Mutating an antibody Fv against an RHS repeat protein

The target was an RHS repeat domain-containing protein from Pasteurellaceae: MAAVIDPQGNKTAYQYRADGLLTVKTNAQGHRFQYHYDPAGRLVGLTNENHAAYRFVYDESDRVIWEKGFDDKLTQYEYDENGQLSKQTEYGISETISPPQPSIRETA

The starting antibody Fv, numbered sequentially along each chain, was: VH: QVQLQESGGGLVQPRGSLKLSCAASGFTLSSYHMNWVRQAPGKGLEWVARIRLKNKNYATYYADSVRDRFTISRDDSQSMLYLQMNNLKTEDTGIYYCVRGYHNDATGYWGQGTTLTVSS VL: DIQLTQSPSSLAVSAGEKVTMNCKSSQNLVNDFFNLVSLAWYRQKPGQSPKLLIYWASNRASGVPDRFTGSGSGTDFTLTISSVQAEDLAVYYCKQSYYLITFGGGTKLEIK

Folding the sequences together gives this model.
Amino acid sequence: MAAVIDPQGNKTAYQYRADGLLTVKTNAQGHRFQYHYDPAGRLVGLTNENHAAYRFVYDESDRVIWEKGFDDKLTQYEYDENGQLSKQTEYGISETISPPQPSIRETA
Amino acid sequence: QVQLQESGGGLVQPRGSLKLSCAASGFTLSSYHMNWVRQAPGKGLEWVARIRLKNKNYATYYADSVRDRFTISRDDSQSMLYLQMNNLKTEDTGIYYCVRGYHNDATGYWGQGTTLTVSS
Amino acid sequence: DIQLTQSPSSLAVSAGEKVTMNCKSSQNLVNDFFNLVSLAWYRQKPGQSPKLLIYWASNRASGVPDRFTGSGSGTDFTLTISSVQAEDLAVYYCKQSYYLITFGGGTKLEIK
């Protein structure tokens, strides 16, 4: 287990897999944030301190194609043949074009 | 039109070498992981190798049956995928397919295949 | 290493009959976090490249007739053809993509 102490003395603790991927972050109040991965090491889920889940689904080229937030809002992403985001569908919301960028590897 | 065209197959003696090529058109090759899949005569499909795209450092993966003998590579500027095959064995005989993975409900794309025969 | 075992290896039926074929995985293919199953079915007609029929265990690919139904979860999967037609003469393969790629050994369907 590794930890970081900020200038106010607040301790954040980190737990890692043997391969270096972050699995649990515990803040100074003891709230745990959990990180879940598939066999390829891609981030597929987050569990917050209230046990709500954030979820990602990838295509075979590691682009996010589905995302489900802590509030259970579901978003679908579609890409053109150049790999550019071409359609974003939030169920009940207008389309937008914005590439998703889920990156969470934190330094201990 | 997404198209994959394999070439370079032929007759090779055991322990020989051969390089297969796959020309890609109708899509940006650099945006996709790519695979080779083979099929021995009268047999099932066997995944051979994968190469990831640039933002994954072109990481490569191999079936145990070909590890250390085969090398997958890509030239994204020329839209080409390659398979260098060394120390060939008779069990490597078959049709070799260039395969692109799925994207947004798209069907997986397969080339027409190129035939390798390893025979003395 | 994930292994897929298909059964039966071959079968023959009359046109219009129902066909069921199975694929069993050595490992669970469900990602518990989004309930998706990394299992697909392909049809390979004689002399042709394989064609995708079913992805995520039960979703038909575009243009695939509704007589093709995929089902199952975890380690046990089924492809059903509700009313076989002459054009369904082919070998059928399951494929996992949970980690890398593995194909099953295939099920050959013949039409009497």

All structures and binding effects described here were predicted by computation, and none was measured.

The first candidate changed K to R at position 56 of the heavy chain, in CDR-H2, and predicted binding was essentially unchanged. The lysine had only grazed target D62, while arginine lay against it and formed a salt bridge. That added pairing brought no clear benefit, so the starting design remained the template for further mutations.

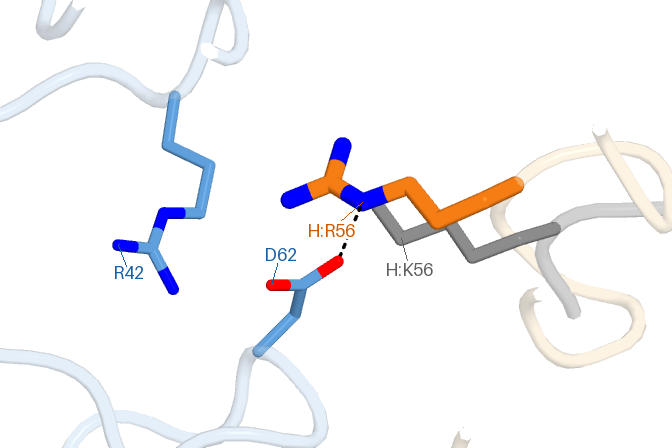
Heavy K to R at position 56 is shown near target R42 and D62, with the old side chain gray, the new one orange and target residues blue. These views use one predicted model apiece and draw its polar contacts as dashes; only those that persist from model to model count as bonds in the text.

In light-chain CDR-L1, F to Y at position 33 was predicted to be tolerated. Phenylalanine had rested against target H36, G45, A53 and R55, with a backbone hydrogen bond to R55. Tyrosine hydrogen-bonded to H36 and touched H36, V44 and R55. The exchange appeared roughly even and was not kept.

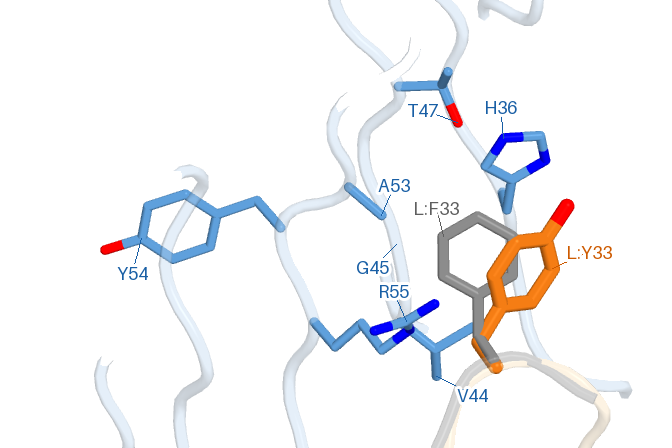
Light F to Y at position 33 is shown with target H36, V44, A53 and R55.

Back on the heavy chain, K to Y at position 56 left computed binding about level. The ring made fuller contact with target D62, and heavy Y32 gained a hydrogen bond to the backbone of target E81, but the template stayed as it was.

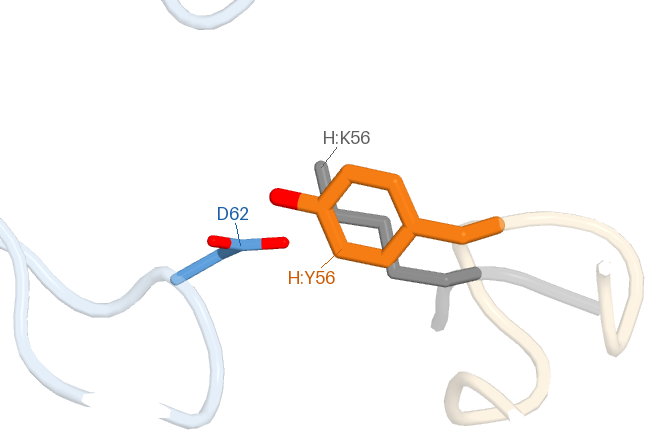
Heavy K to Y at position 56 appears beside target D62.

The next candidate paired G to E at position 101 in heavy CDR-H3 with Y to I at position 99 in light CDR-L3, and computed binding went down sharply. The glycine had brushed target E60, and the tyrosine had leaned on target P39. No reliable complex emerged. Repulsion between the new glutamate and E60 was plausible, but neither mutation was tested alone.

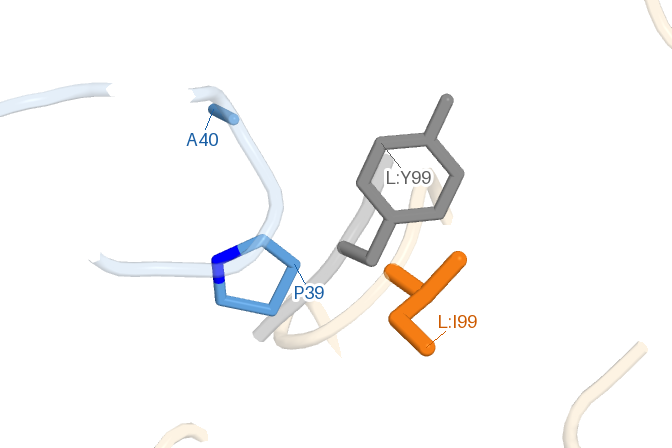
Light Y to I at position 99 is overlaid on the template's pose near target P39 and A40.

Combining heavy Y to K at position 32, in CDR-H1, with heavy L to Q at position 53, in CDR-H2, greatly reduced predicted binding. The tyrosine had packed against target E81 and hydrogen-bonded to it and to the D80 backbone, whereas the leucine scarcely reached target S61. Losing the tyrosine seemed the likelier cause, though the mutations came together and the new pose was uncertain.

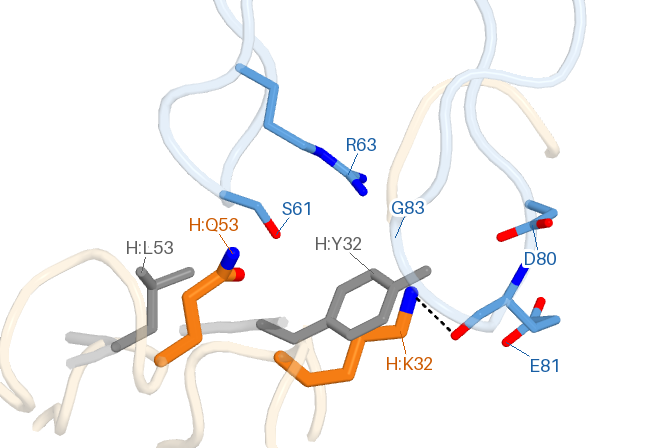
Heavy Y to K at position 32 and L to Q at position 53 are shown with target S61, D80 and E81.

On its own, heavy Y to E at position 32 was predicted to be damaging. This candidate also lacked a dependable pose. Glutamate may have been repelled by target D80 and E81, but removal of the tyrosine's ring and hydroxyl offered an explanation that also covered the previous candidate.

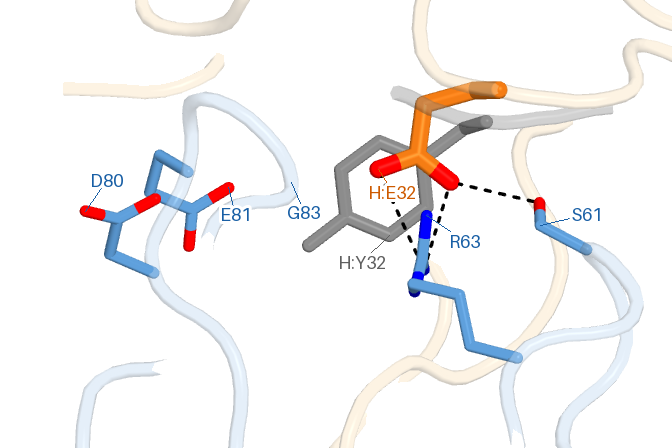
Heavy Y to E at position 32 appears near target R63, D80 and E81.

With N to G at position 104 in heavy CDR-H3 and L to K at position 36 in light CDR-L1, computed binding went down. Glycine gave up the asparagine's hydrogen bond to the backbone of target Y79. Lysine still touched target V57, but brought a charge to a hydrophobic contact. Either could have mattered, and new contacts elsewhere, including light F34 against target E67, did not compensate.

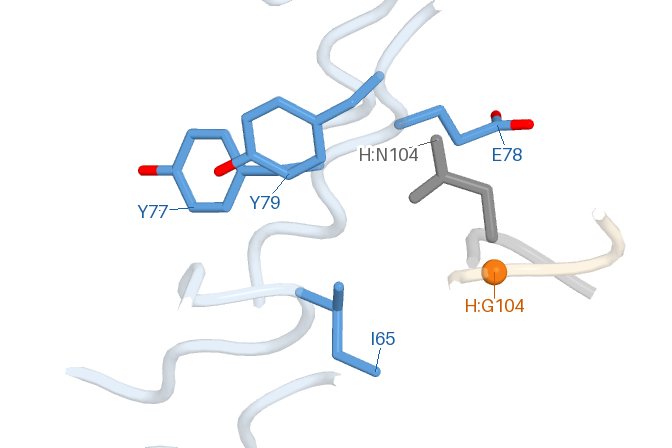
Heavy N to G at position 104 is shown with target I65, Y77, E78 and Y79.

In heavy CDR-H1, H to V at position 33 improved predicted binding. Valine kept the backbone hydrogen bond and packing with target S61, lost the histidine's contacts with D62, and settled against E60. Heavy R52 also gained a hydrogen bond to the backbone of target A40, despite approaching the like-charged target R42. The smaller side chain may have let its neighbours fit more comfortably. This candidate became the template.

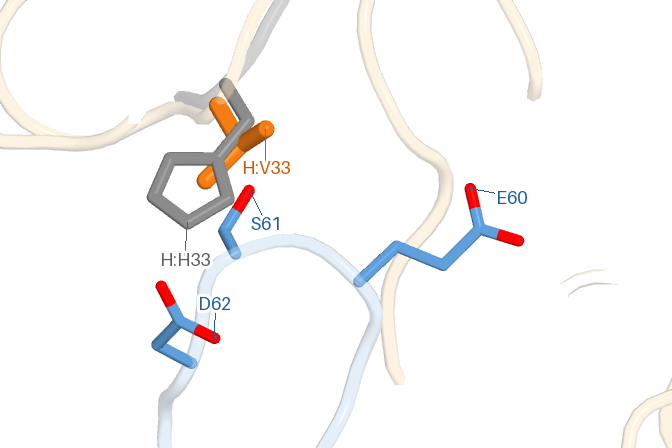
Heavy H to V at position 33 appears beside target E60, S61 and D62.

Heavy Y to T at position 32 together with heavy V to K at position 33 was predicted to be severely damaging. It removed both the ring lying against target E81 and the valine beside target E60 and S61. Lysine might have seemed a natural partner for this acidic loop, but the antibody could not be placed with confidence, and the two effects could not be separated.

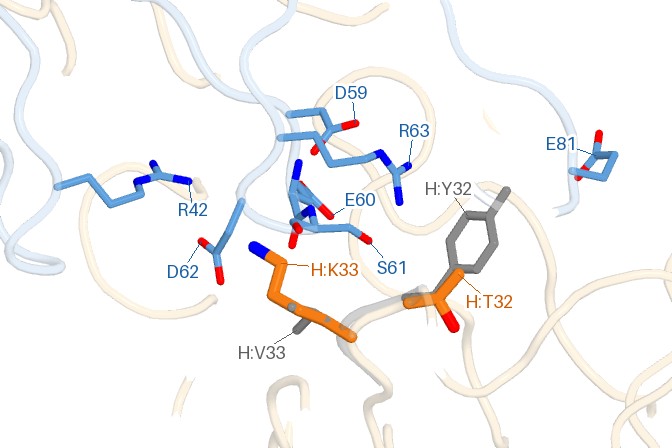
Heavy Y to T at position 32 and V to K at position 33 are overlaid on the template's pose near target E60, S61, D62 and E81.

When heavy K to R at position 56 was joined by light L to M at position 36, computed binding went up. Arginine now lay against target R42, and methionine preserved the hydrophobic contact with target V57. Heavy F27 and T28 lost contacts with target E81, while T28 gained a backbone hydrogen bond to target N82. These shifts did not clearly explain the gain. Arginine alone had been neutral, but on a different template, so neither mutation could take sole credit. Both were carried forward.

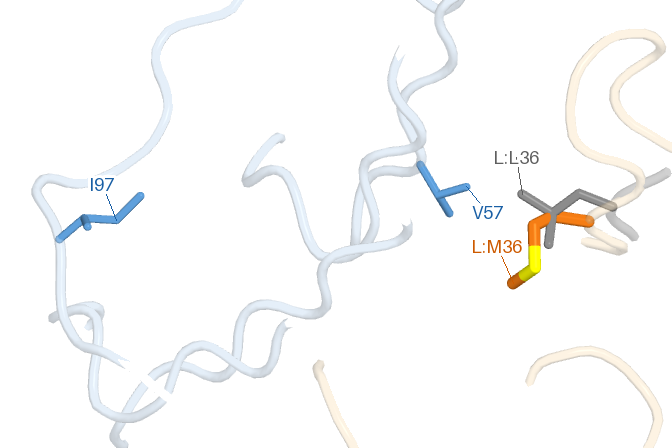
Light L to M at position 36 is shown with target V57 and I97.

Predicted binding was about the same after S to A at position 31 in heavy CDR-H1. Alanine retained the backbone hydrogen bond to target R63 and lost the serine's bond to the backbone of target N82. The hydroxyl therefore looked dispensable, though the template kept serine.

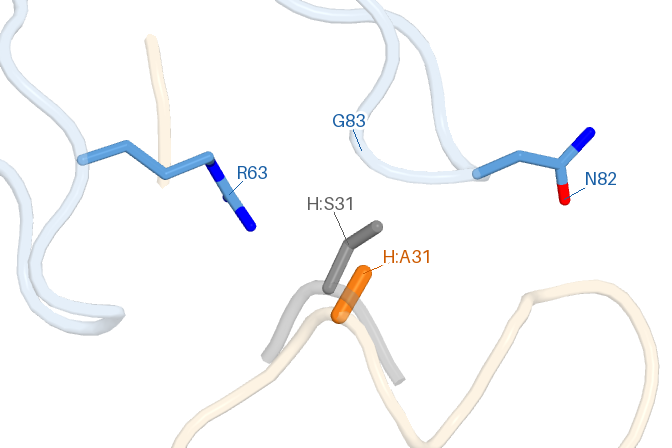
Heavy S to A at position 31 appears near target R63, N82 and G83.

Heavy G to A at position 101 was predicted to be tolerated. The added methyl group rested on target E60, which glycine had hardly reached. There was apparently room for a small neutral side chain, but no reward for it, and glycine stayed.

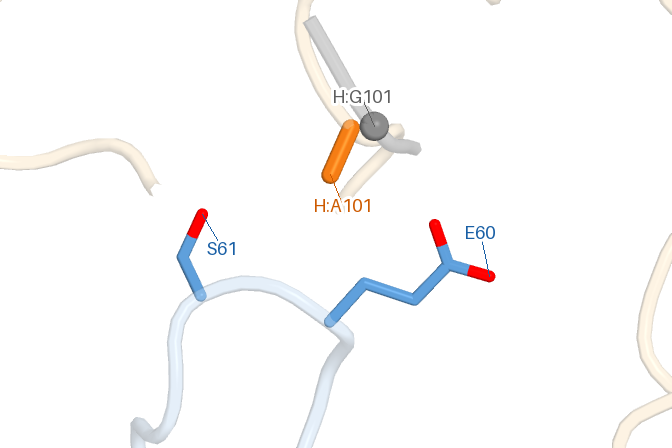
Heavy G to A at position 101 is shown beside target E60 and S61.

Tested alone, heavy Y to K at position 32 sent computed binding far down. In the template, tyrosine lay against target E81 and hydrogen-bonded to its backbone; with lysine, no trustworthy pose was found. Since both charges had now fared poorly here, the site seemed to depend on the tyrosine's shape and hydrogen bonding more than on charge pairing.

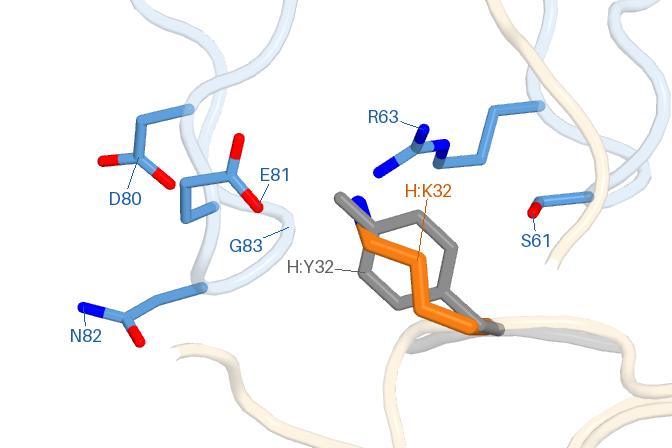
Heavy Y to K at position 32 appears with target D80, E81 and N82.

Changing S to I at position 31 of the heavy chain greatly reduced predicted binding. Isoleucine kept the backbone bond to target R63 and pressed against N82. However, heavy T28 lost its packing and backbone bond with N82, and heavy Y32 no longer rested on target E81. Given that alanine had been tolerated, the branched bulk probably displaced these neighbours.

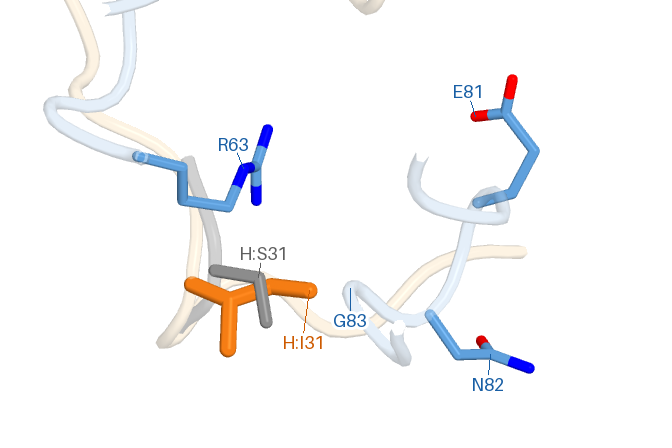
Heavy S to I at position 31 is shown with target R63, E81 and N82.

In heavy CDR-H3, Y to F at position 102 left predicted binding essentially unchanged. Both rings contacted target E60, and phenylalanine also made a backbone hydrogen bond to it. The hydroxyl seemed to contribute little, and the mutation was not adopted.

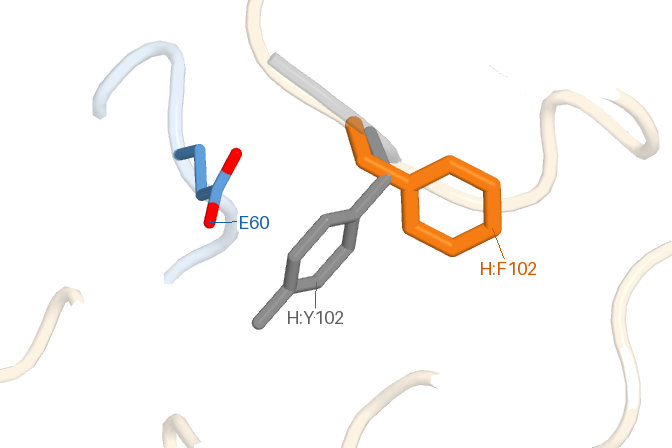
Heavy Y to F at position 102 appears next to target E60.

In light CDR-L3, Y to D at position 99 was predicted to be advantageous. Aspartate touched target P39, as tyrosine had. Elsewhere, heavy Y32 regained a hydrogen bond to target E81, and heavy T28 lost its backbone bond to target N82. The contacts offered no clear reason for the improvement, but suggested that P39 did not require an aromatic partner at this position. The mutation was kept.

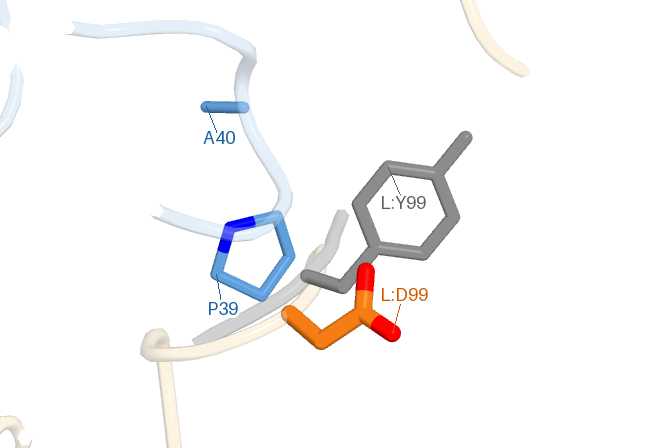
Light Y to D at position 99 is shown near target P39 and A40.

That candidate was the best design overall: VH: QVQLQESGGGLVQPRGSLKLSCAASGFTLSSYVMNWVRQAPGKGLEWVARIRLKNRNYATYYADSVRDRFTISRDDSQSMLYLQMNNLKTEDTGIYYCVRGYHNDATGYWGQGTTLTVSS VL: DIQLTQSPSSLAVSAGEKVTMNCKSSQNLVNDFFNMVSLAWYRQKPGQSPKLLIYWASNRASGVPDRFTGSGSGTDFTLTISSVQAEDLAVYYCKQSYDLITFGGGTKLEIK

It carried heavy H to V at position 33, heavy K to R at position 56, light L to M at position 36 and light Y to D at position 99. Its predicted binding was greatly improved over the start, and its interface was modelled with confidence.

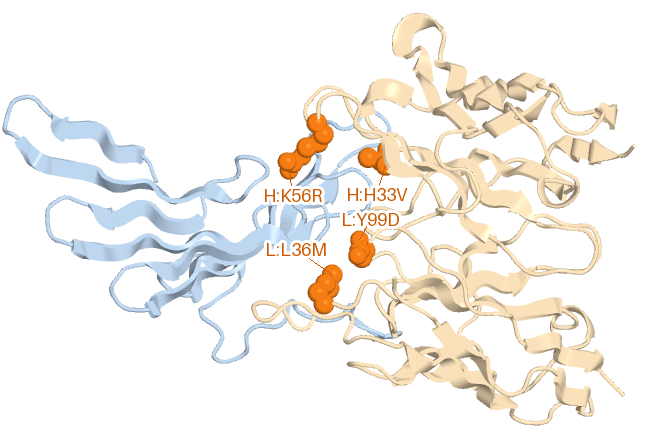
The whole final complex shows the target in pale blue, the antibody in pale orange and the side chains that differ from the start as orange spheres.

Taken together, the predictions favored a binder that fitted closely around the target's acidic loops. At target E81 and N82, that meant tyrosine at heavy 32, supported by heavy T28 and a salt bridge from heavy R100, with a small residue at heavy 31. At target E60 to D62, it meant a compact valine at heavy 33, glycine or alanine at heavy 101, and either tested ring at heavy 102. Salt bridges from light K95 to target E60 and heavy R52 to target D62 persisted, though neither was probed by mutation.

On the target's strands, the favored design placed light F33 and F34 around R55, light M36 against V57 and light W56 against I65, while heavy N104 bonded to the Y79 backbone. Methionine at light 36 was favored in company with arginine at heavy 56, and aspartate was preferred to tyrosine at light 99. The predictions argued most clearly against either charge at heavy 32 and branched bulk at heavy 31. Glutamate at heavy 101, glycine at heavy 104 and lysine at heavy 33 or light 36 also deserved caution, although each appeared only alongside another mutation.